Interface Mutants of a Helical Minibinder Against a DUF4325 Domain-Containing Protein

The target is the DUF4325 domain-containing protein from Pasteurellaceae. The site poses a mixed chemical problem. Two target loops, Val13 to Phe15 and Val54 to Gly57, offer nonpolar side chains beside backbone groups that need hydrogen-bonding partners. Next to them lie the polar Ser58 and Ser59, and a helix presents Ile91, Ile94, Gln95 and Asn98. A binder must therefore cover greasy surface without leaving polar groups unsatisfied. The starting design, a 94-residue minibinder, addresses the site with its helices 3 and 4.

Target sequence: MIEKIRVADFSPVPFGRYPTDGNFSGQRFRRERLKNAFQNSENEKIQVDFNGIVPVGSSFLDESFGGLIRDEGMSFKDVWERLEIISDFPIYEIQIKNILQDAEEELKVNNSELE

Starting design: SNSGPFKELIRLGKKILKKGKVTEKSYEEFKNAYEKYKKYFSEDVQSLFEAIIAIQKAYLKLPPPEEKKTALKNFAEILLTDAPYLAKLSKEAQ

Predicted complex (target, then binder):
């Protein structure tokens, strides 16, 4: 099954990481839309469509997608294999891949320091 | 120098942010400078500047003051954080 998530349906003007940054933050997008989509094992692909919004910066992307690994306990492999980014701006897919890789590497470093 | 075109777009973007608004004149000035210089940028940096141009275009059509303010926050993050970061990575990859 393919689940489609339109960022514009969440907000046409998303911004920031946390609810203190605004009403349509990356944490809220992650918790309200992304988490449930990825937790549904019937979803073979999750399409996230960025078209129709005012373009977003890296803070929204990092909290939305990086938080799937840092805070929701997912792995880079499980997220990236199922994620499809739909955007007229090719940079979002690149930024999101880097964010996911960095979040997983950050967890490896933190676990190594605790051990 | 290669840093000259990048610094000029950053300068024009900072000028818009200092005024706290996008106008048709500032949008056209930024867009025209980008078109003149875009060949000096990597595809990743081009995409971020094109996102900034798209934010300015959307700003000019947004009726609520809150959405305009939020658009400027995204503009600022892309201009001052994201584009410089990717431009540095491109140079380090050389």
């Amino acid at each position: 099954m393919i689940e489609k998530i339109r960022v514009a349906d969440f907000s046409p003007v998303p911004f920031g990481r946390y609810p203190t940054d605004g009403n349509f933050s990356g944490q809220r997008f992650r918790r309200e839309r992304l988490k449930n989509a990825f937790q549904n094992s019937e979803n073979e692909k999750i399409q996230v469509d960025f078209n129709g919004i005012v373009p977003v910066g890296s803070s929204f992307l990092d909290e939305s997608f990086g938080g799937l690994i840092r805070d929701e306990g997912m792995s880079f492999k499980d997220v990236w294999e199922r994620l499809e980014i739909i955007s007229d701006f090719p940079i979002y897919e690149i930024q999101i891949k880097n964010i996911l890789q960095d979040a997983e590497e950050e967890l490896k470093v933190n676990n190594s320091e605790l051990e | 120098s290669n840093s000259g075109p990048f610094k000029e777009l950053i300068r024009l973007g900072k000028k818009i942010l200092k005024k706290g608004k996008v106008t048709e004149k500032s949008y056209e000035e930024f867009k025209n400078a980008y078109e003149k210089y875009k060949k000096y940028f990597s595809e990743d940096v081009q995409s971020l500047f094109e996102a900034i141009i798209a934010i300015q275009k959307a700003y000019l059509k947004l009726p609520p003051p809150e959405e305009k303010k939020t658009a400027l926050k995204n503009f600022a993050e892309i201009l001052l954080t994201d584009a410089p970061y990717l431009a540095k990575l491109s140079k380090e990859a050389q």

The structures and the effects on binding described here all come from computation; they are reasonable guesses by a structure prediction model, and nothing has been measured. Each mutant is compared with the parent, the best design so far, and becomes the new parent only if it is expected to bind better.

1. The first mutant combines three replacements, Ala51Val on helix 3 with Glu67Asp and Asp82His on helix 4. It is expected to be a much weaker binder, and the parent stands. Val51 still touches the target's Pro55 and Phe89, and Asp67 still reaches Val13. Asp82 hydrogen-bonds to the side chain and backbone of Ser58; His82 keeps only the side-chain bond and adds one to Gln95. The lost backbone bond may contribute, but the three effects cannot be separated.

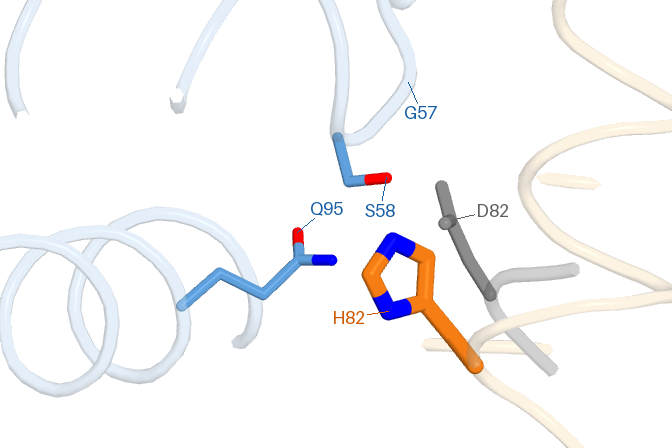
Asp82His in close-up, with the old side chain in gray, the new one in orange and the target's Gly57, Ser58 and Gln95 in blue. In every panel, a dashed line is a polar contact in that particular model; the discussion ignores those that don't recur across predictions.

2. Asn74Met, a single replacement on helix 4, is predicted to be deleterious, so the parent is kept. Asn74 sits over both target loops, hydrogen-bonding to the backbone of Pro14 and Gly57 while touching Phe15, Pro55 and Val56. Met74 gains contact with Val13, Pro14 and Val54 but loses both hydrogen bonds. The likely reason is that its nonpolar side chain cannot replace them.

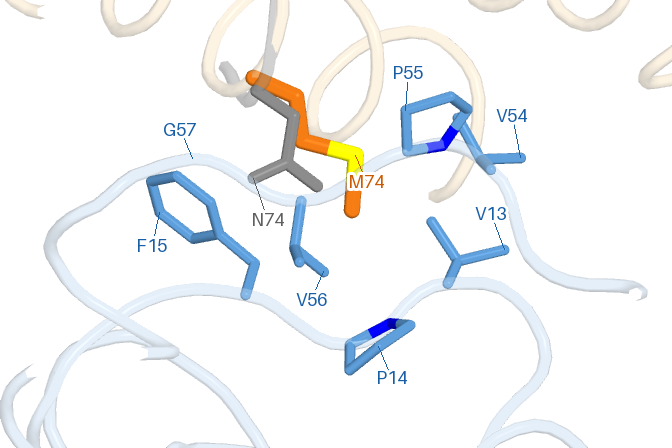
Asn74Met in close-up, with target residues Val13, Pro14, Phe15 and Val54 to Gly57.

3. The next mutant tests Asn74Trp at the same position. It underperforms the parent in silico by a wide margin and is not carried forward. Trp74 retains the hydrogen bond to the backbone of Pro14, loses the one to Gly57, and spreads over more of the target, including Gly16 and Phe60. More contact does not bring a better prediction here; perhaps the large ring system is too bulky for a place that suits a compact amide.

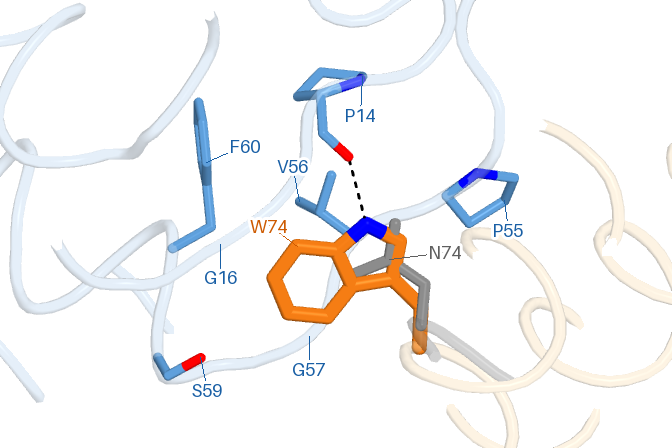
Asn74Trp in close-up, with target residues Pro14, Gly16, Pro55, Val56, Gly57, Ser59 and Phe60.

4. Asp44Gly on helix 3 is joined by Glu77Pro and Ile78Gln on helix 4. The combination is predicted to be severely damaging, and the parent remains. In the parent, Asp44 touches Ile91, Glu77 hydrogen-bonds to Ser58 and Ser59, and Ile78 covers Val56 and Gly57. The model no longer places the mutant reliably, so its new contacts cannot be read. Proline disrupts helices, which is a plausible cause, though not an isolated one.

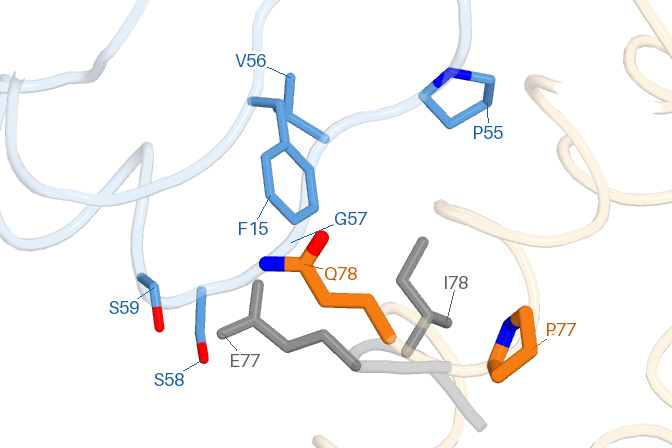
Glu77Pro and Ile78Gln in close-up, with target residues Phe15, Pro55, Val56, Gly57, Ser58 and Ser59.

5. Asp44Ala and Ile55Met on helix 3 are combined with Glu67Leu on helix 4. This mutant is expected to be a weaker binder, and the parent is retained. Ala44 makes only marginal contact with Ile91 and Ile94, whereas Met55 still covers Val54 and Pro55, and Leu67 still meets Val13. Nearby, Ala54 loses Pro55, and Asn74 exchanges contacts with Pro55 and Val56 for a hydrogen bond to the backbone of Pro55. These mixed changes do not single out a cause.

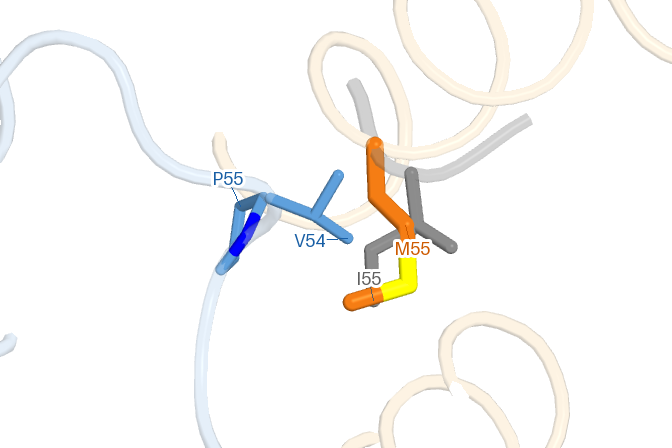
Ile55Met in close-up, with target residues Val54 and Pro55.

6. Another triple mutant carries Ala54Ile on helix 3 and Lys73Arg and Asp82Ser on helix 4. It is predicted to diminish binding strongly, leaving the parent unchanged. Ala54 normally fits against Pro55 and Phe89, Lys73 lies along Phe15, and Asp82 hydrogen-bonds to Ser58. No trustworthy arrangement emerges for the mutant, so the contacts offer no explanation. Serine does remove the negative charge at position 82, but any of the three replacements could be responsible.

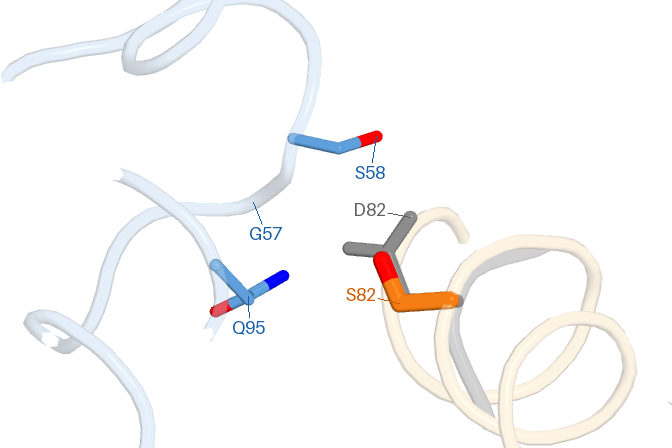
Asp82Ser in close-up, with target residues Gly57, Ser58 and Gln95.

7. Leu86Trp changes one residue on helix 4, facing the target's helix. The mutant outperforms the parent in silico and becomes the new parent. Leu86 touches only Ile91, while Trp86 reaches Ile91, Ile94 and Gln95. The broad aromatic side chain probably helps by covering more of this largely nonpolar patch.

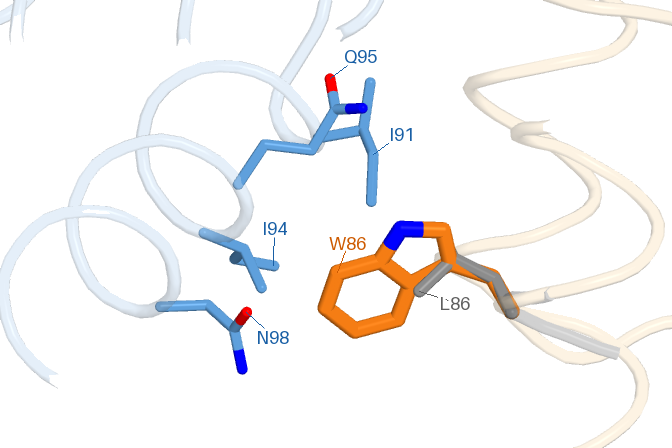
Leu86Trp in close-up, with target residues Ile91, Ile94, Gln95 and Asn98.

8. With Trp86 in place, Asp82Thr is tried alone on helix 4. It is expected to be a much weaker binder, so the parent keeps Asp82. The aspartate's hydrogen bonds to the side chain and backbone of Ser58 disappear, and Thr82 only grazes Ser58 and Gln95. Asn74 also loses its contact with Phe15. Loss of the charged, hydrogen-bonding group is the likeliest explanation.

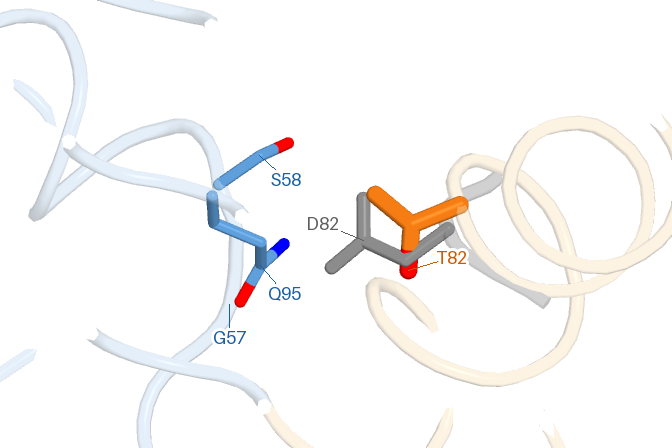
Asp82Thr in close-up, with target residues Gly57, Ser58 and Gln95.

9. Three helix 4 replacements, Asn74Gln, Glu77Asp and Trp86Tyr, are made together. Their combination is predicted to be highly deleterious and is discarded. Gln74 keeps the hydrogen bond to the backbone of Gly57 but not that to Pro14. Asp77 loses the hydrogen bonds to Ser58 and Ser59, leaving slight contact with Phe15 and Ser59. Tyr86 gains a hydrogen bond to Asn98 but gives up Ile94. Asp77 has a shorter side chain than glutamate, which may explain its lost reach, but the share of each replacement is unknown.

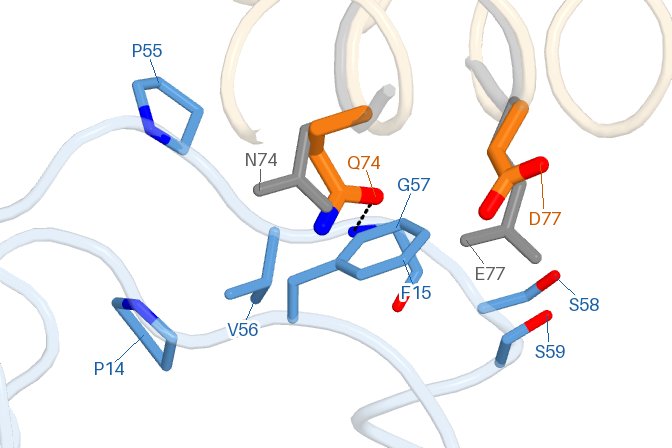
Asn74Gln and Glu77Asp in close-up, with target residues Pro14, Phe15 and Pro55 to Ser59.

10. Lys73Phe, Asn74Val and Ile78His alter three neighbouring helix 4 positions. The mutant falls far below the parent in silico, and none of these replacements is retained. The parent residues span Phe15, the backbone of Pro14 and Gly57, and the Val56 region. The mutant's interface is not predicted with confidence, so no new contacts can be assigned. Valine's side chain cannot form the hydrogen bonds made by Asn74, a possible but unisolated contribution.

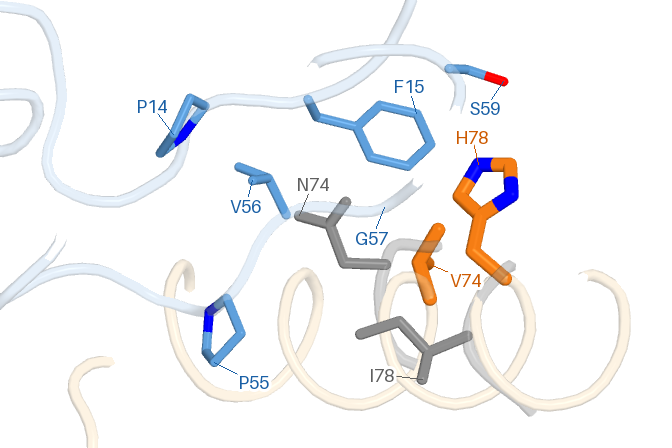
Asn74Val and Ile78His in close-up, with target residues Pro14, Phe15, Pro55, Val56, Gly57 and Ser59.

11. Glu77Arg reverses a charge on helix 4. It is predicted to be damaging, and the parent retains glutamate. Arg77 still hydrogen-bonds to the side chains of Ser58 and Ser59 and touches Gly57, but the bonds to their backbone are gone. It also lies close to the target's Arg17, so repulsion between like charges is a reasonable inference. A new contact between Trp86 and Asn98 does not offset the predicted loss.

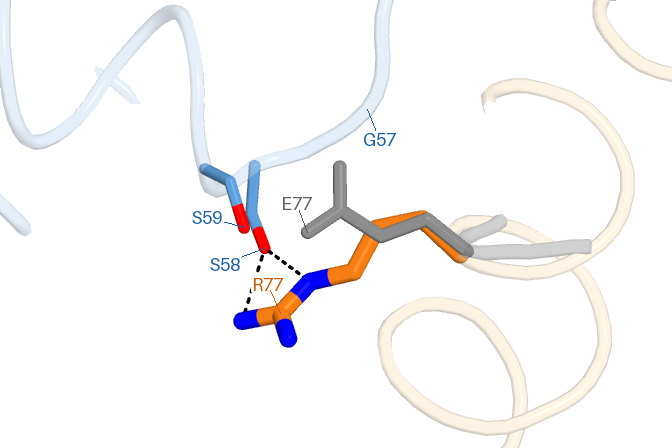
Glu77Arg in close-up, with target residues Gly57, Ser58 and Ser59.

12. Lys19Ala on helix 1, Ala51Met on helix 3 and Pro64Ser in a loop form the next mutant. Together they are predicted to be advantageous, and all three enter the new parent. Positions 19 and 64 have no steady target contact before or after. Met51 keeps Pro55 and Phe89 and adds Tyr92, while Trp86 gains Asn98. The longer nonpolar side chain at 51 may help, but this combination does not prove it.

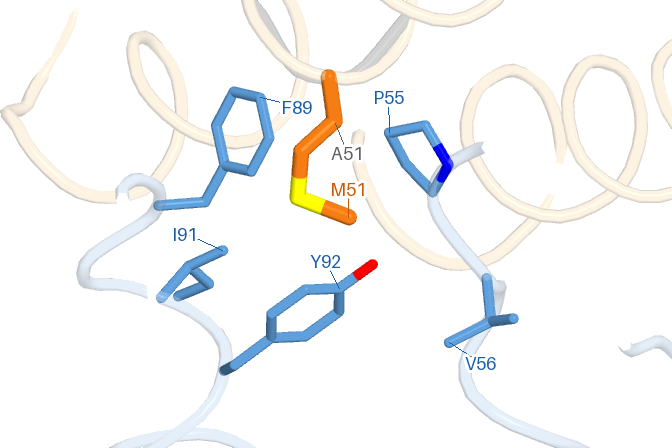
Ala51Met in close-up, with target residues Pro55, Val56, Phe89, Ile91 and Tyr92.

13. Met51Ala restores the original residue at position 51 while keeping Ala19 and Ser64. The prediction is essentially neutral, and the parent stays as it is. Ala51 loses Tyr92 but still meets Pro55 and Phe89, and Trp86 loses Asn98. These contacts therefore seem to matter little by themselves, and the preceding gain cannot be credited firmly to Met51.

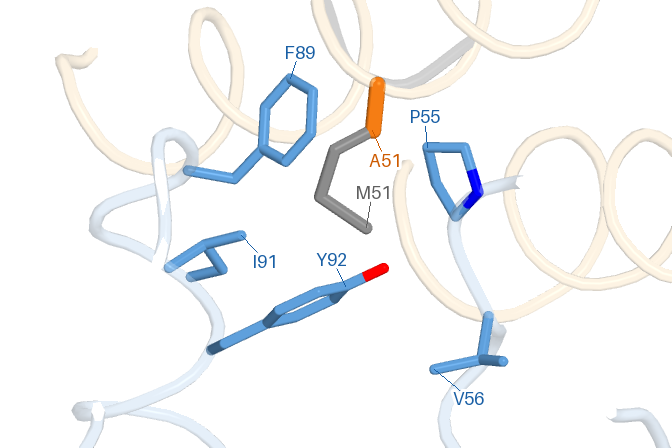
Met51Ala in close-up, with target residues Pro55, Val56, Phe89, Ile91 and Tyr92.

14. Ser47Gly on helix 3 accompanies Glu77Thr and Asp82Ala on helix 4. This mutant is expected to bind much more weakly, and the parent is kept. Ser47 normally hydrogen-bonds to the backbone of Ile91, while Glu77 and Asp82 engage Ser58 and Ser59. The modelled mutant has no dependable interface from which to read replacements for these contacts. Removing two negative charges and several hydrogen-bonding groups is a likely problem, although the individual effects remain mixed.

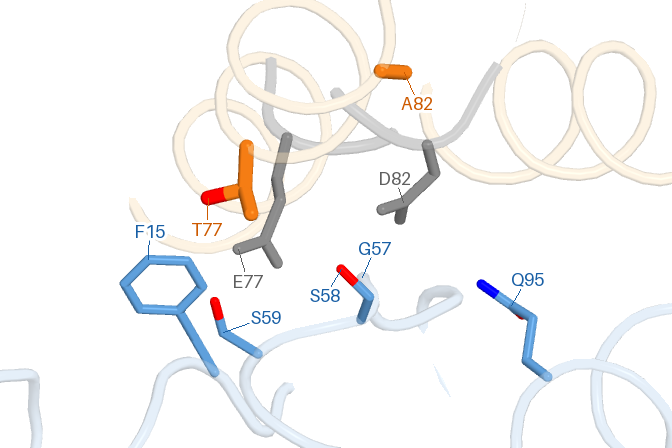
Glu77Thr and Asp82Ala in close-up, laid onto the earlier design's pose, with target residues Phe15, Gly57, Ser58, Ser59 and Gln95.

15. Ser47Glu and Met51Gln on helix 3 are paired with Trp86Tyr on helix 4. The combination is predicted to be tolerated, with no clear change, and is not carried forward. Glu47 preserves the hydrogen bond to the backbone of Ile91 and adds Pro90; Gln51 retains Pro55, Phe89 and Tyr92. Tyr86 hydrogen-bonds to Asn98 but loses Ile91 and Ile94. Gains and losses may cancel, so the result does not show that each replacement is neutral alone.

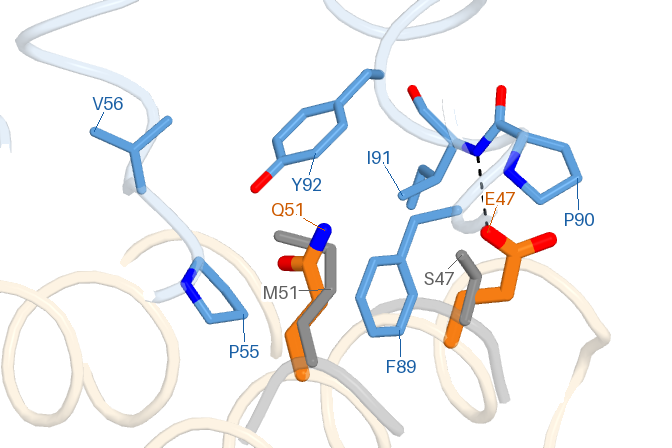
Ser47Glu and Met51Gln in close-up, with target residues Pro55, Val56, Phe89, Pro90, Ile91 and Tyr92.

16. Ile55Thr introduces a smaller, more polar residue on helix 3. It is expected to match the parent, which remains in place. Thr55 keeps Val54 but loses Pro55. Asn74 also loses Val56 and its hydrogen bond to the backbone of Gly57, and Glu77 loses one to the backbone of Ser58. The contacts do not explain why these losses carry no predicted penalty.

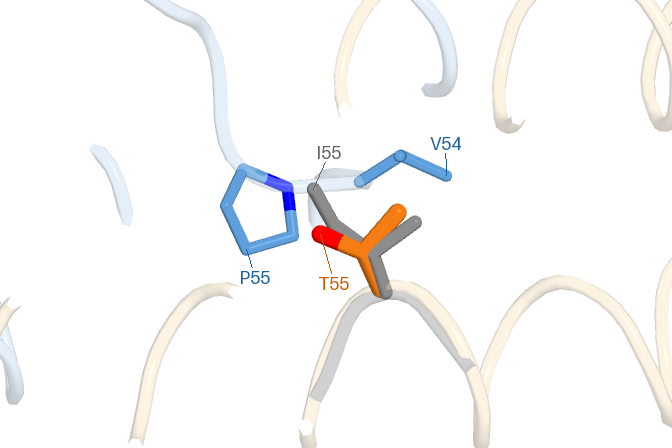
Ile55Thr in close-up, with target residues Val54 and Pro55.

17. Glu67Ile replaces a charged residue with a nonpolar one on helix 4. Binding is predicted to be about the same, so the parent is unchanged. Both side chains touch Val13, although Asn74 loses its hydrogen bond to the backbone of Gly57. Contact with Val13 apparently does not depend on a charge at position 67.

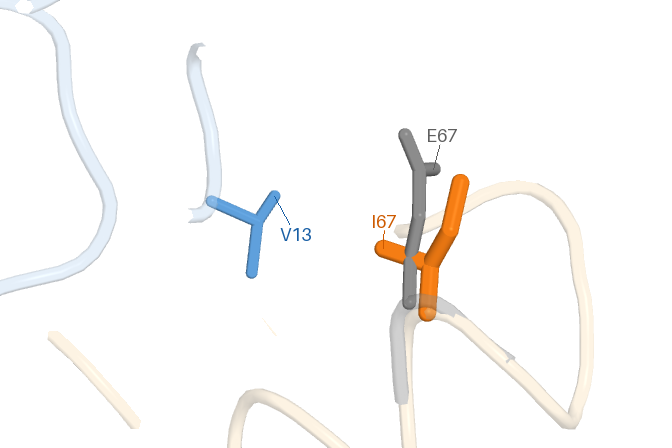
Glu67Ile in close-up, with target residue Val13.

The best design overall is the mutant from paragraph 12, which carries Lys19Ala, Ala51Met, Pro64Ser and Leu86Trp relative to the start. It is expected to be a much stronger binder than the starting design.

Final design: SNSGPFKELIRLGKKILKAGKVTEKSYEEFKNAYEKYKKYFSEDVQSLFEMIIAIQKAYLKLPSPEEKKTALKNFAEILLTDAPYWAKLSKEAQ

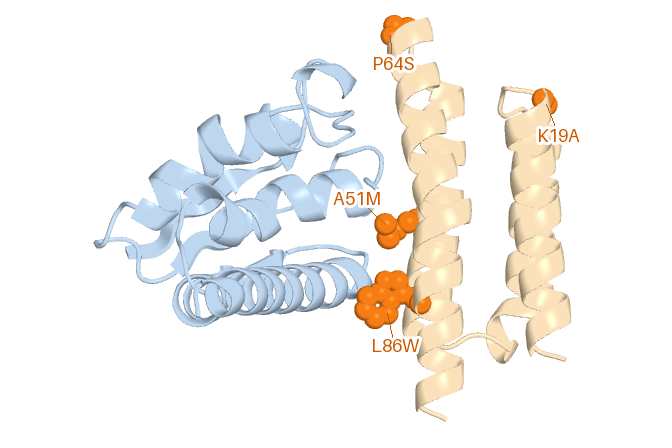
The whole final complex, with the target in pale blue, the binder in pale orange and the side chains that differ from the start as orange spheres.

What this target wants from a binder, as far as the predictions show, is a polar anchor on helix 4 beside well-fitted nonpolar contacts. At position 82 they favor aspartate, which hydrogen-bonds to Ser58: threonine alone is strongly unfavorable, and histidine, serine and alanine appear only in combinations that fail badly. At 77 they favor glutamate, facing Ser58 and Ser59; arginine alone is worse, while proline, aspartate and threonine are tested only alongside other changes.

Position 74 favors the compact amide of asparagine. Methionine and the bulkier tryptophan are both unfavorable alone, so neither nonpolar contact nor sheer size substitutes for it. Its bond to Gly57 is not decisive, however, since two neutral mutants lose it.

At position 86, a broad aromatic side chain suits Ile91 and Ile94, and tryptophan is the clearest single improvement. Tyrosine remains unresolved, because it appears only in combinations, one much worse and one neutral. Position 51 accepts alanine or methionine, with no clear preference. Positions 55 and 67 also look permissive, given the neutral threonine and isoleucine replacements. At 44, 47, 54, 73 and 78 the evidence is tied up in combinations, so keeping the parent residues is the cautious choice. Above all, the predictions advise against giving up the polar anchors at 74, 77 and 82 merely to gain surface contact.